# Nanobody design against a CadC family transcriptional regulator

Target sequence: MTKIISLKNCSEESIVKVKKYEEMDCGILAILNKHPTPIWDIWLKYRDEVKGIEVIDRRMQSLRKKGLVANIAGKGWVRV

Starting nanobody, numbered sequentially rather than by an antibody scheme: EVQLVESGGGLVQAGGSLRLSCVASGIDVSSNVMAWYRQPPGNERDWVATIHREETNYADSVKGRFTVSRDNAKNTLYLQMNSLEPEDTATYYCWDGNYQIWGQGTLVTVSS

The two are predicted to dock like this:
């Protein structure tokens, strides 16, 4: 079948949440570079938009699974 | 050599209290983002609380009942759990967000 899930099979709430996280992921990638950025600094940029830092952590894990970021232990996140 | 070790879990009756500890070794966690998560039986791991320096945040389900704190001299993170409910039954995990590491967990069982 396909490797990409169609949004037309999702609820309206699911579609809105996917779009919100896509915008957040793009913003995170735009602020990251080859120098490690601690998760707290990423959280500070989004603290008014999400309820907790765990939302940021979930986005970072998603971006890492896509091969777009990496974690330098003890230092922070870099853009690959 | 970098390690988080949770303790303090056990069996408690509903309405009771427990204090969990997470001792860090091999790293200084005083400036790190630290959190507690929990995994109820048969469910996914859920966020509970986060601490960074003086700032704390809590999941809605535990707000007012749980308090995260730390003792930098002991390199230890705490979770004070009050007014425990059966729904709080879970394995509780300590997490360091800077190192991206987890402890082994400590089981909390709240009986009705």
């Amino acid at each position: 079948m396909t490797k990409i899930i169609s949004l037309k099979n999702c609820s309206e709430e699911s579609i809105v949440k996917v779009k919100k996280y896509e915008e957040m992921d793009c913003g995170i990638l735009a602020i990251l570079n080859k120098h490690p950025t601690p998760i707290w600094d990423i959280w500070l940029k989004y603290r008014d938009e999400v309820k907790g830092i765990e939302v940021i952590d979930r986005r970072m894990q998603s971006l890492r699974k896509k091969g777009l970021v990496a974690n330098i232990a003890g230092k922070g996140w870099v853009r690959v | 050599e970098v390690q988080l070790v949770e303790s303090g879990g056990g069996l408690v009756q509903a309405g009771g209290s427990l204090r969990l500890s997470c001792v860090a070794s091999g790293i200084d966690v005083s400036s790190n983002v630290m959190a507690w998560y929990r995994q109820p039986p048969g469910n996914e791991r859920d966020w509970v609380a986060t601490i960074h320096r003086e700032e704390t945040n809590y999941a809605d389900s535990v707000k007012g009942r749980f308090t995260v704190s730390r003792d930098n001299a002991k390199n230890t993170l705490y979770l004070q759990m009050n007014s425990l409910e059966p729904e709080d039954t879970a394995t509780y995990y300590c997490w360091d967000g800077n190192y991206q590491i987890w402890g082994q967990g400590t089981l909390v069982t709240v009986s009705s």

All structures and substitution effects here come from computational prediction, not from measurement.

## Trial 1

What do V33->Q in CDR1, H52->I in CDR2 and Y99->Q in CDR3 do together?

Result: Predicted affinity decreases, and the starting design remains the reference. Originally, binder V33 touches target I39 and W40, binder H52 hydrogen-bonds to that tryptophan, and binder Y99 rests on target A73 and G74. The variant cannot be placed reliably, so its contacts are unknown.

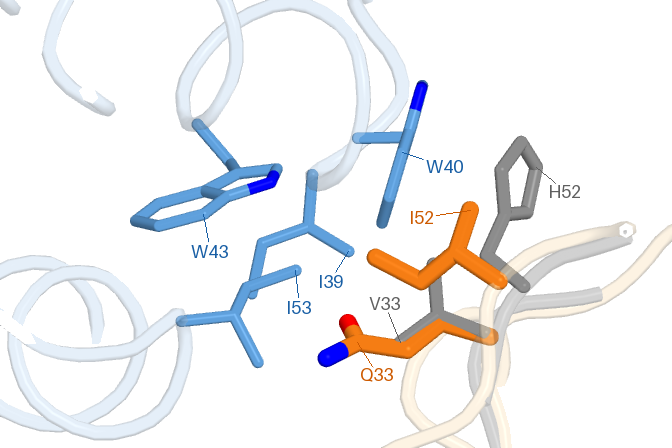
V33->Q and H52->I overlaid on the reference pose, with old side chains gray, new ones orange and target I39, W40, W43 and I53 blue. Dashes in these pictures mark polar contacts in a single prediction; some don't hold up in repeat predictions, and the text doesn't count them.

## Trial 2

How does N98->L in CDR3 fare?

Result: The nanobody is predicted to bind more weakly. Binder N98 forms a backbone-to-backbone hydrogen bond with target G74. Leucine could also form it, but no dependable pose emerges; asparagine may help shape the loop.

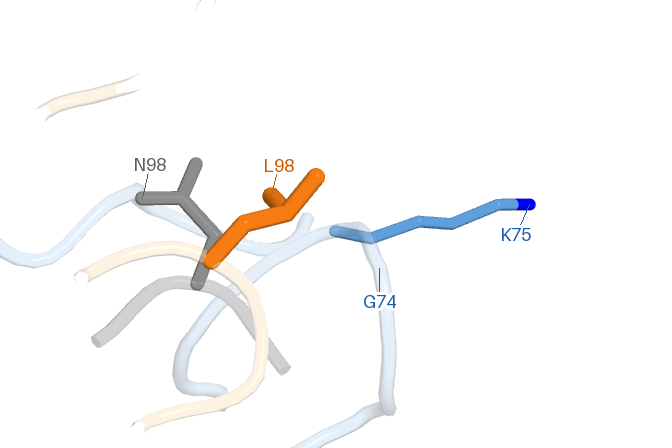
N98->L beside target G74 and K75.

## Trial 3

What follows from V33->H in CDR1 with N98->R and Y99->E in CDR3?

Result: The combination is predicted to impair binding. It puts polar or charged groups where the reference meets target I39, W40, A73 and G74, plausibly a poor match, but the pose is too uncertain to tell.

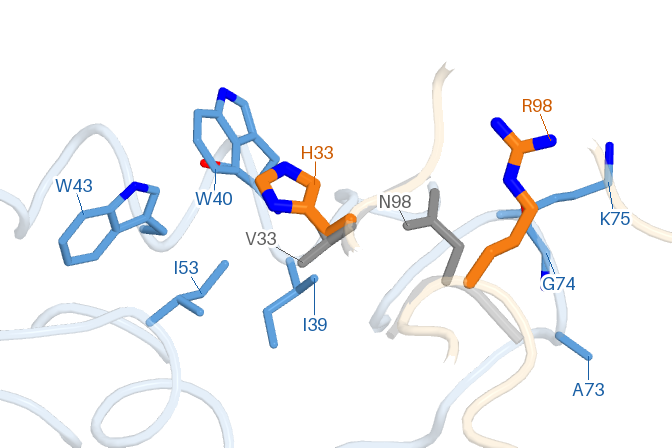
V33->H and N98->R overlaid on the reference pose near target I39, W40 and G74.

## Trial 4

What is the effect of S30->G in CDR1?

Result: Predicted affinity is essentially unchanged, so the reference stays. Neither residue makes lasting contact with the target, although binder V33 loses touch with target I39.

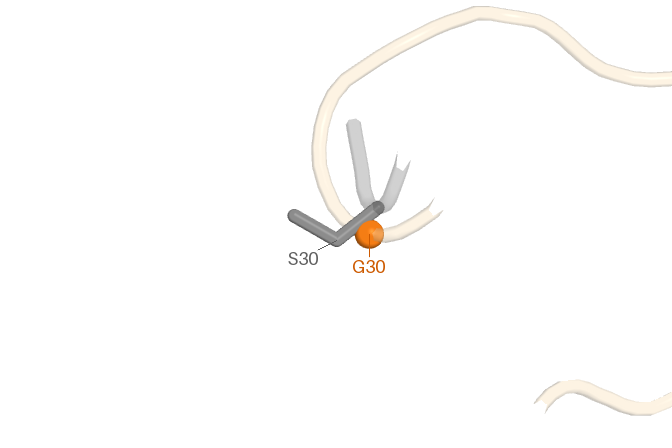
S30->G, with no target residue near enough to draw.

## Trial 5

How do V33->E in CDR1, E55->T in CDR2 and N98->R in CDR3 combine?

Result: This variant is predicted to bind worse, and its placement is unresolved. Binder E55 lies against target W40 and forms a salt bridge with target R47, which threonine cannot reproduce. A charge beside hydrophobic target I39 may also cost, but the effects cannot be separated.

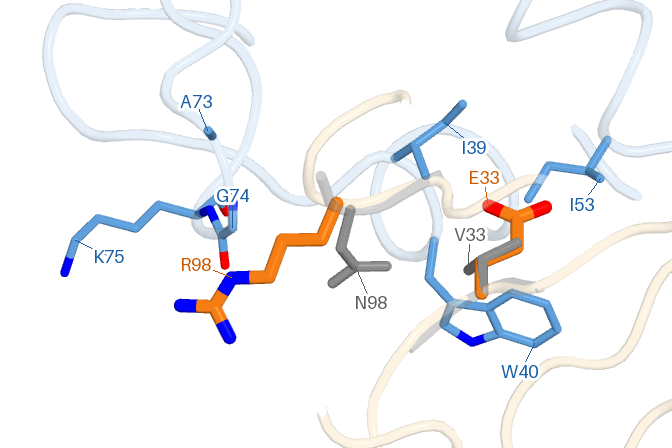
N98->R and V33->E overlaid on the reference pose near target G74, I39 and W40.

## Trial 6

What happens with S31->I in CDR1, N57->Q in CDR2 and Q100->E in CDR3?

Result: Predicted binding holds about level, and the reference is kept. Binder position 31 stays off the interface, while binder Q57 leans more fully on target W43. Binder E100 retains contact with target W77 and the hydrogen bond to target Q61, but loses target N71 and brings negative charge near target D57. The salt bridge to target R47 also disappears. Gains and losses may cancel.

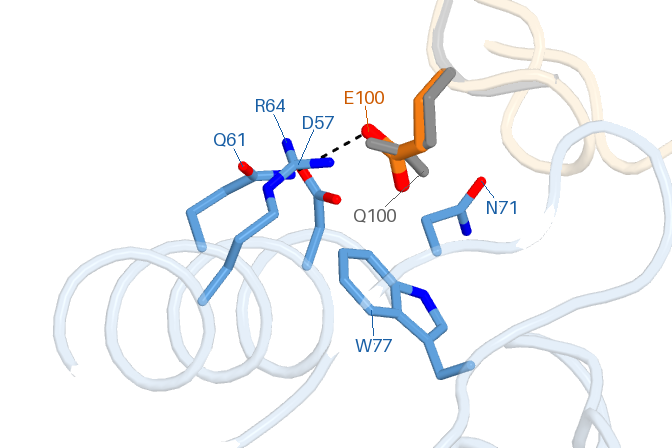
Q100->E among target D57, Q61, R64, N71 and W77.

## Trial 7

What comes of R53->G and N57->Q in CDR2 with G97->F in CDR3?

Result: Predicted affinity increases greatly, making this the new reference. Where binder G97 only grazes target I39, phenylalanine nestles against target I39, I53, E54 and D57. Binder Q57 now hydrogen-bonds to the backbone of target I53, and binder Q100 adds hydrogen bonds to target D57 and R64. Binder position 53 remains out of contact.

Binder V33 leaves target I39, and both the hydrogen bond to target W40 and the salt bridge to target R47 vanish. Burying the aromatic ring plausibly outweighs these losses, though no trial isolates it.

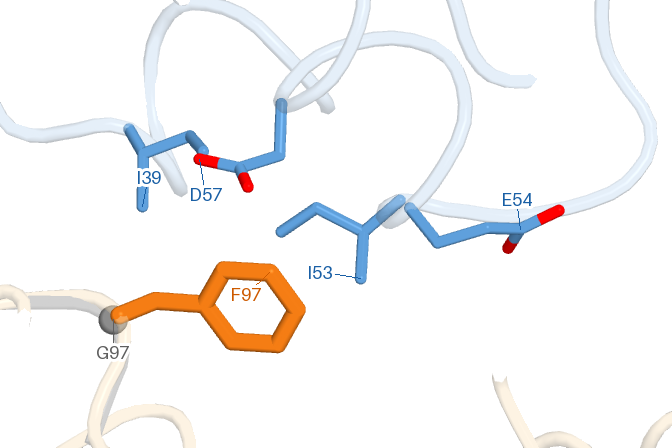
G97->F against target I39, I53, E54 and D57.

## Trial 8

What does Q100->Y in CDR3 change?

Result: The design is predicted to bind far more weakly. Glutamine hydrogen-bonds to target D57, Q61 and R64 and touches target N71 and W77. Tyrosine merely rests against target Q61 and N71. This polar site appears to suit an amide, which both donates and accepts hydrogen bonds, better than a bulky ring.

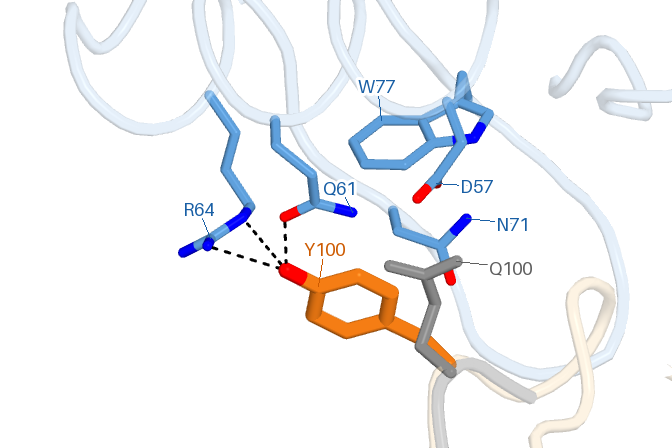
Q100->Y among target D57, Q61, R64, N71 and W77.

## Trial 9

How does the nanobody respond to Q57->K in CDR2 with W95->I and F97->D in CDR3?

Result: Predicted affinity decreases sharply, and no credible pose is found. Binder W95 only brushes target D57, whereas binder Q57 and F97 make firmer contacts. Aspartate in place of the ring would face acidic target E54 and D57, a likely but unproven source of repulsion.

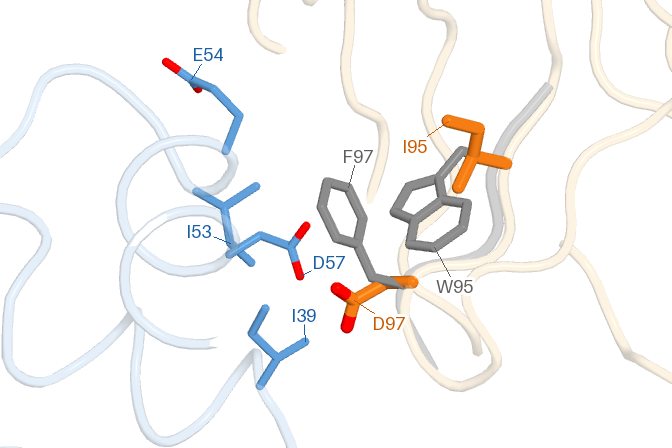
F97->D and W95->I overlaid on the reference pose near target I39, I53, E54 and D57.

## Trial 10

What does N98->H in CDR3 do?

Result: It is predicted to impair binding severely. Histidine preserves the backbone hydrogen bond and also presses against target G74, so the contacts do not explain the loss. As with leucine, the loop may need asparagine's conformational preferences.

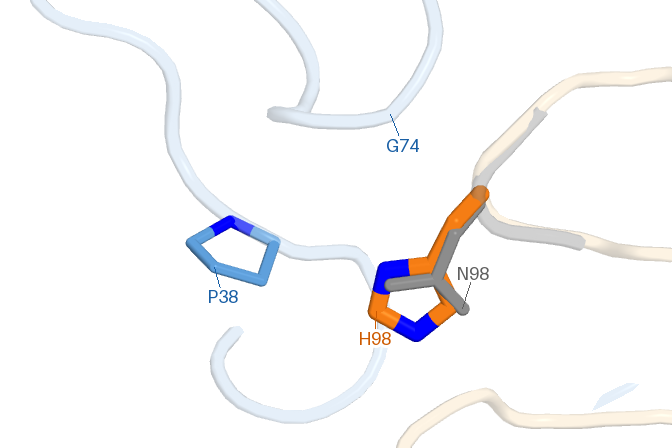
N98->H near target P38 and G74.

## Trial 11

How does H52->R in CDR2 compare with the reference?

Result: Predicted affinity decreases. Both side chains lie against target W40, leaving no clear explanation in the contacts. A compact ring may sit there better than a long, charged chain.

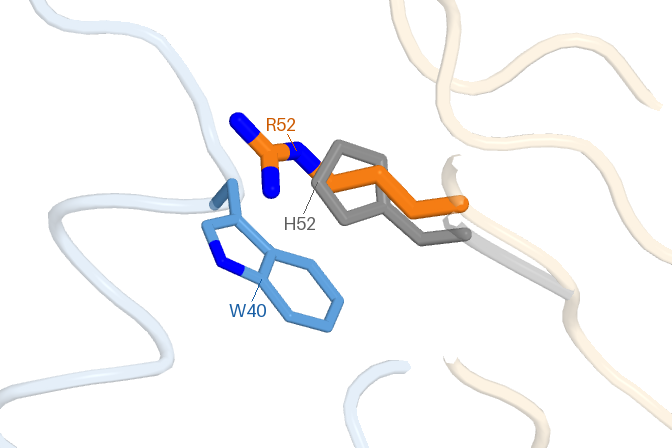
H52->R beside target W40.

## Trial 12

What is the outcome of E55->R in CDR2?

Result: The variant is predicted to bind worse. Glutamate sits against target W40, while arginine only skims target W40 and W43. Binder V33 also loses that W40 contact, and framework D60 loses its salt bridge to target K51, suggesting a wider disturbance.

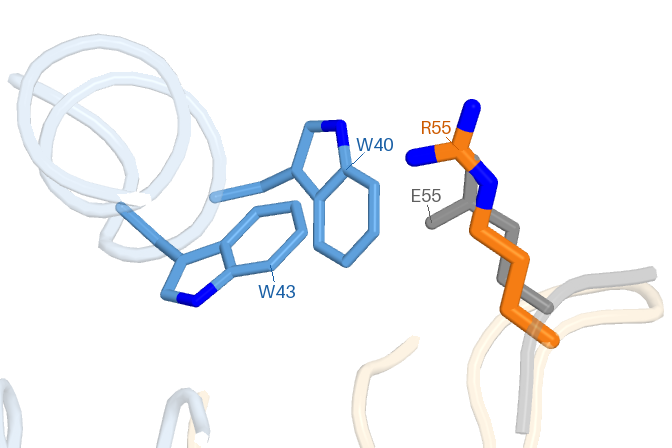
E55->R near target W40 and W43.

## Trial 13

What do S30->G and S31->R in CDR1 do alongside W95->H in CDR3?

Result: Together they are predicted to improve binding, and all three enter the reference. None of the new residues touches the target consistently. Binder position 95 gives up its faint contact with target D57, and binder F97 loses target E54. The contacts do not account for the gain, which may be indirect.

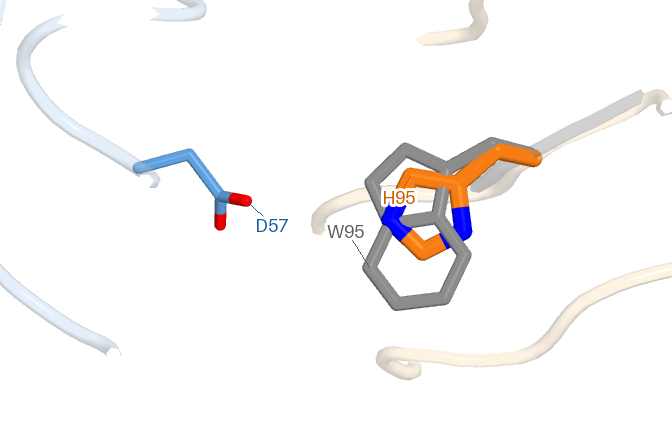
W95->H near target D57.

## Trial 14

How does V33->F in CDR1 turn out?

Result: The nanobody is predicted to bind much worse. Valine touches target W40, and phenylalanine additionally reaches target W43 and I53. However, binder E55 loses that W40 contact, and binder Q57 shifts its hydrogen bond from the backbone of target I53 to that of target K51. The larger ring seems to displace its neighbors.

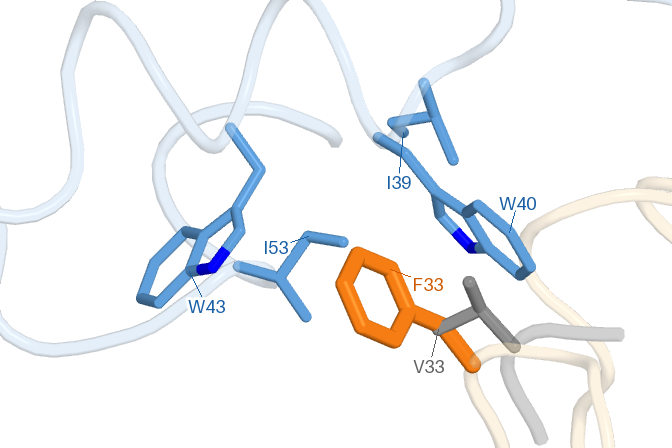
V33->F among target I39, W40, W43 and I53.

## Trial 15

What happens with E55->L in CDR2?

Result: The design is predicted to bind more tightly and becomes the reference. Leucine, like glutamate, contacts target W40. Binder F97 regains target E54, while binder T50 loses target I53. With the salt bridge to target R47 already gone, a nonpolar side chain probably suits the tryptophan better than either charge.

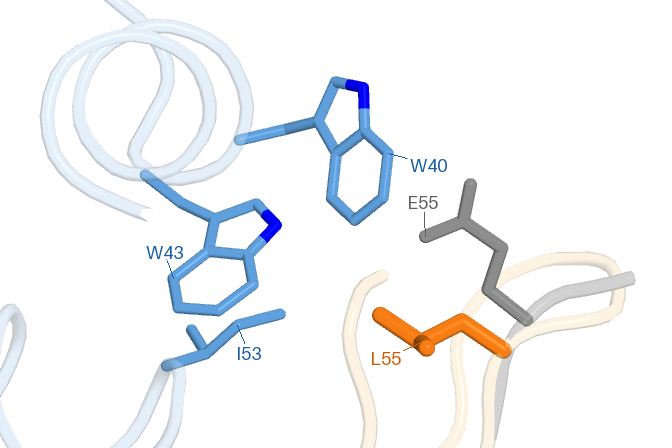
E55->L near target W40, W43 and I53.

## Trial 16

How do H52->V in CDR2 and N98->L and Y99->Q in CDR3 fare together?

Result: Predicted affinity decreases steeply. The replaced residues meet target W40, A73 and G74, but the variant has no trustworthy pose to compare. N98->L, unfavorable alone in trial 2, may contribute.

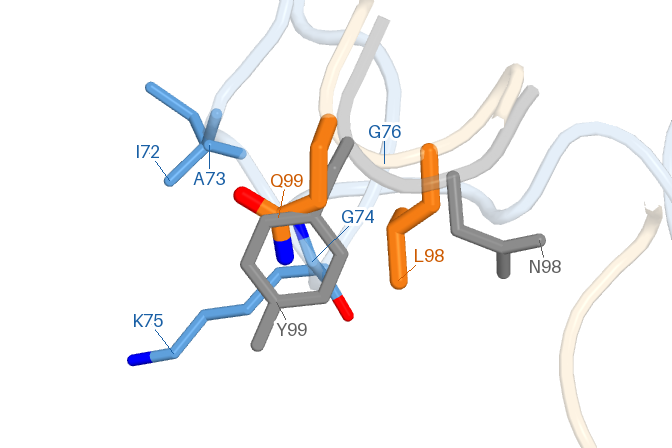
N98->L and Y99->Q overlaid on the reference pose near target A73, G74 and K75.

## Trial 17

What results from H52->Y in CDR2 with N98->M and Y99->Q in CDR3?

Result: Much weaker binding is predicted. Binder Y52 still contacts target W40, and binder M98 keeps the backbone hydrogen bond to target G74. Binder Q99, though, hardly reaches target A73 and G74. Losing tyrosine's broad face may matter, but it is not tested alone.

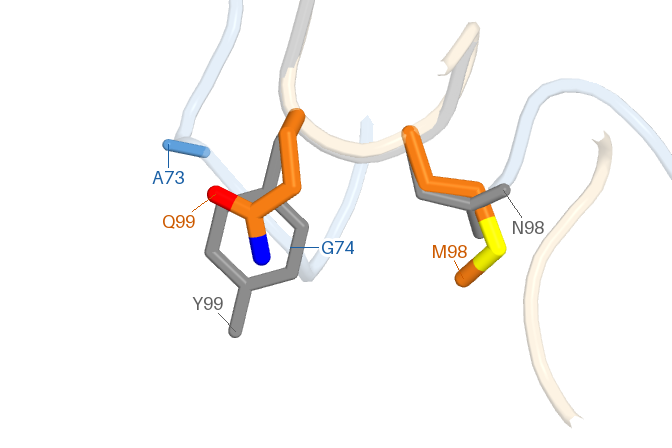
N98->M and Y99->Q beside target A73 and G74.

## What this target wants from a binder

The best design, from trial 15, carries S30->G, S31->R, R53->G, E55->L, N57->Q, W95->H and G97->F. Its modelled interface is confident, and it is predicted to bind far more tightly than the start.

Final sequence: EVQLVESGGGLVQAGGSLRLSCVASGIDVGRNVMAWYRQPPGNERDWVATIHGELTQYADSVKGRFTVSRDNAKNTLYLQMNSLEPEDTATYYCHDFNYQIWGQGTLVTVSS

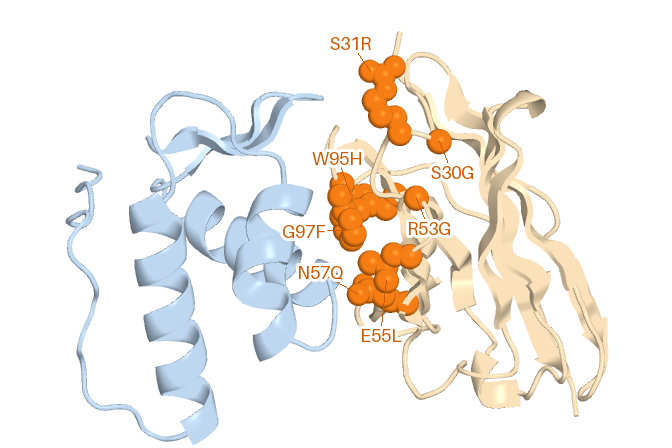
The final complex, with the target pale blue, the binder pale orange and changed side chains as orange spheres.

The predictions favor covering the target's helical patch of I39, W40 and I53 with well-fitted, mostly nonpolar side chains: a small valine at binder position 33, histidine at 52, leucine at 55 and, judging from combined substitutions, phenylalanine at 97.

For polar contacts, they favor binder Q100 among target D57, Q61 and R64, and binder N98, with Y99 beside it, at the target's G74 loop. Binder Q57 bonds to the backbone of target I53, and binder D60 pairs with target K51.

They disfavor bulky rings at binder positions 33 and 100, arginine at 52 or 55, and every tested replacement of binder N98, even where its backbone hydrogen bond survives.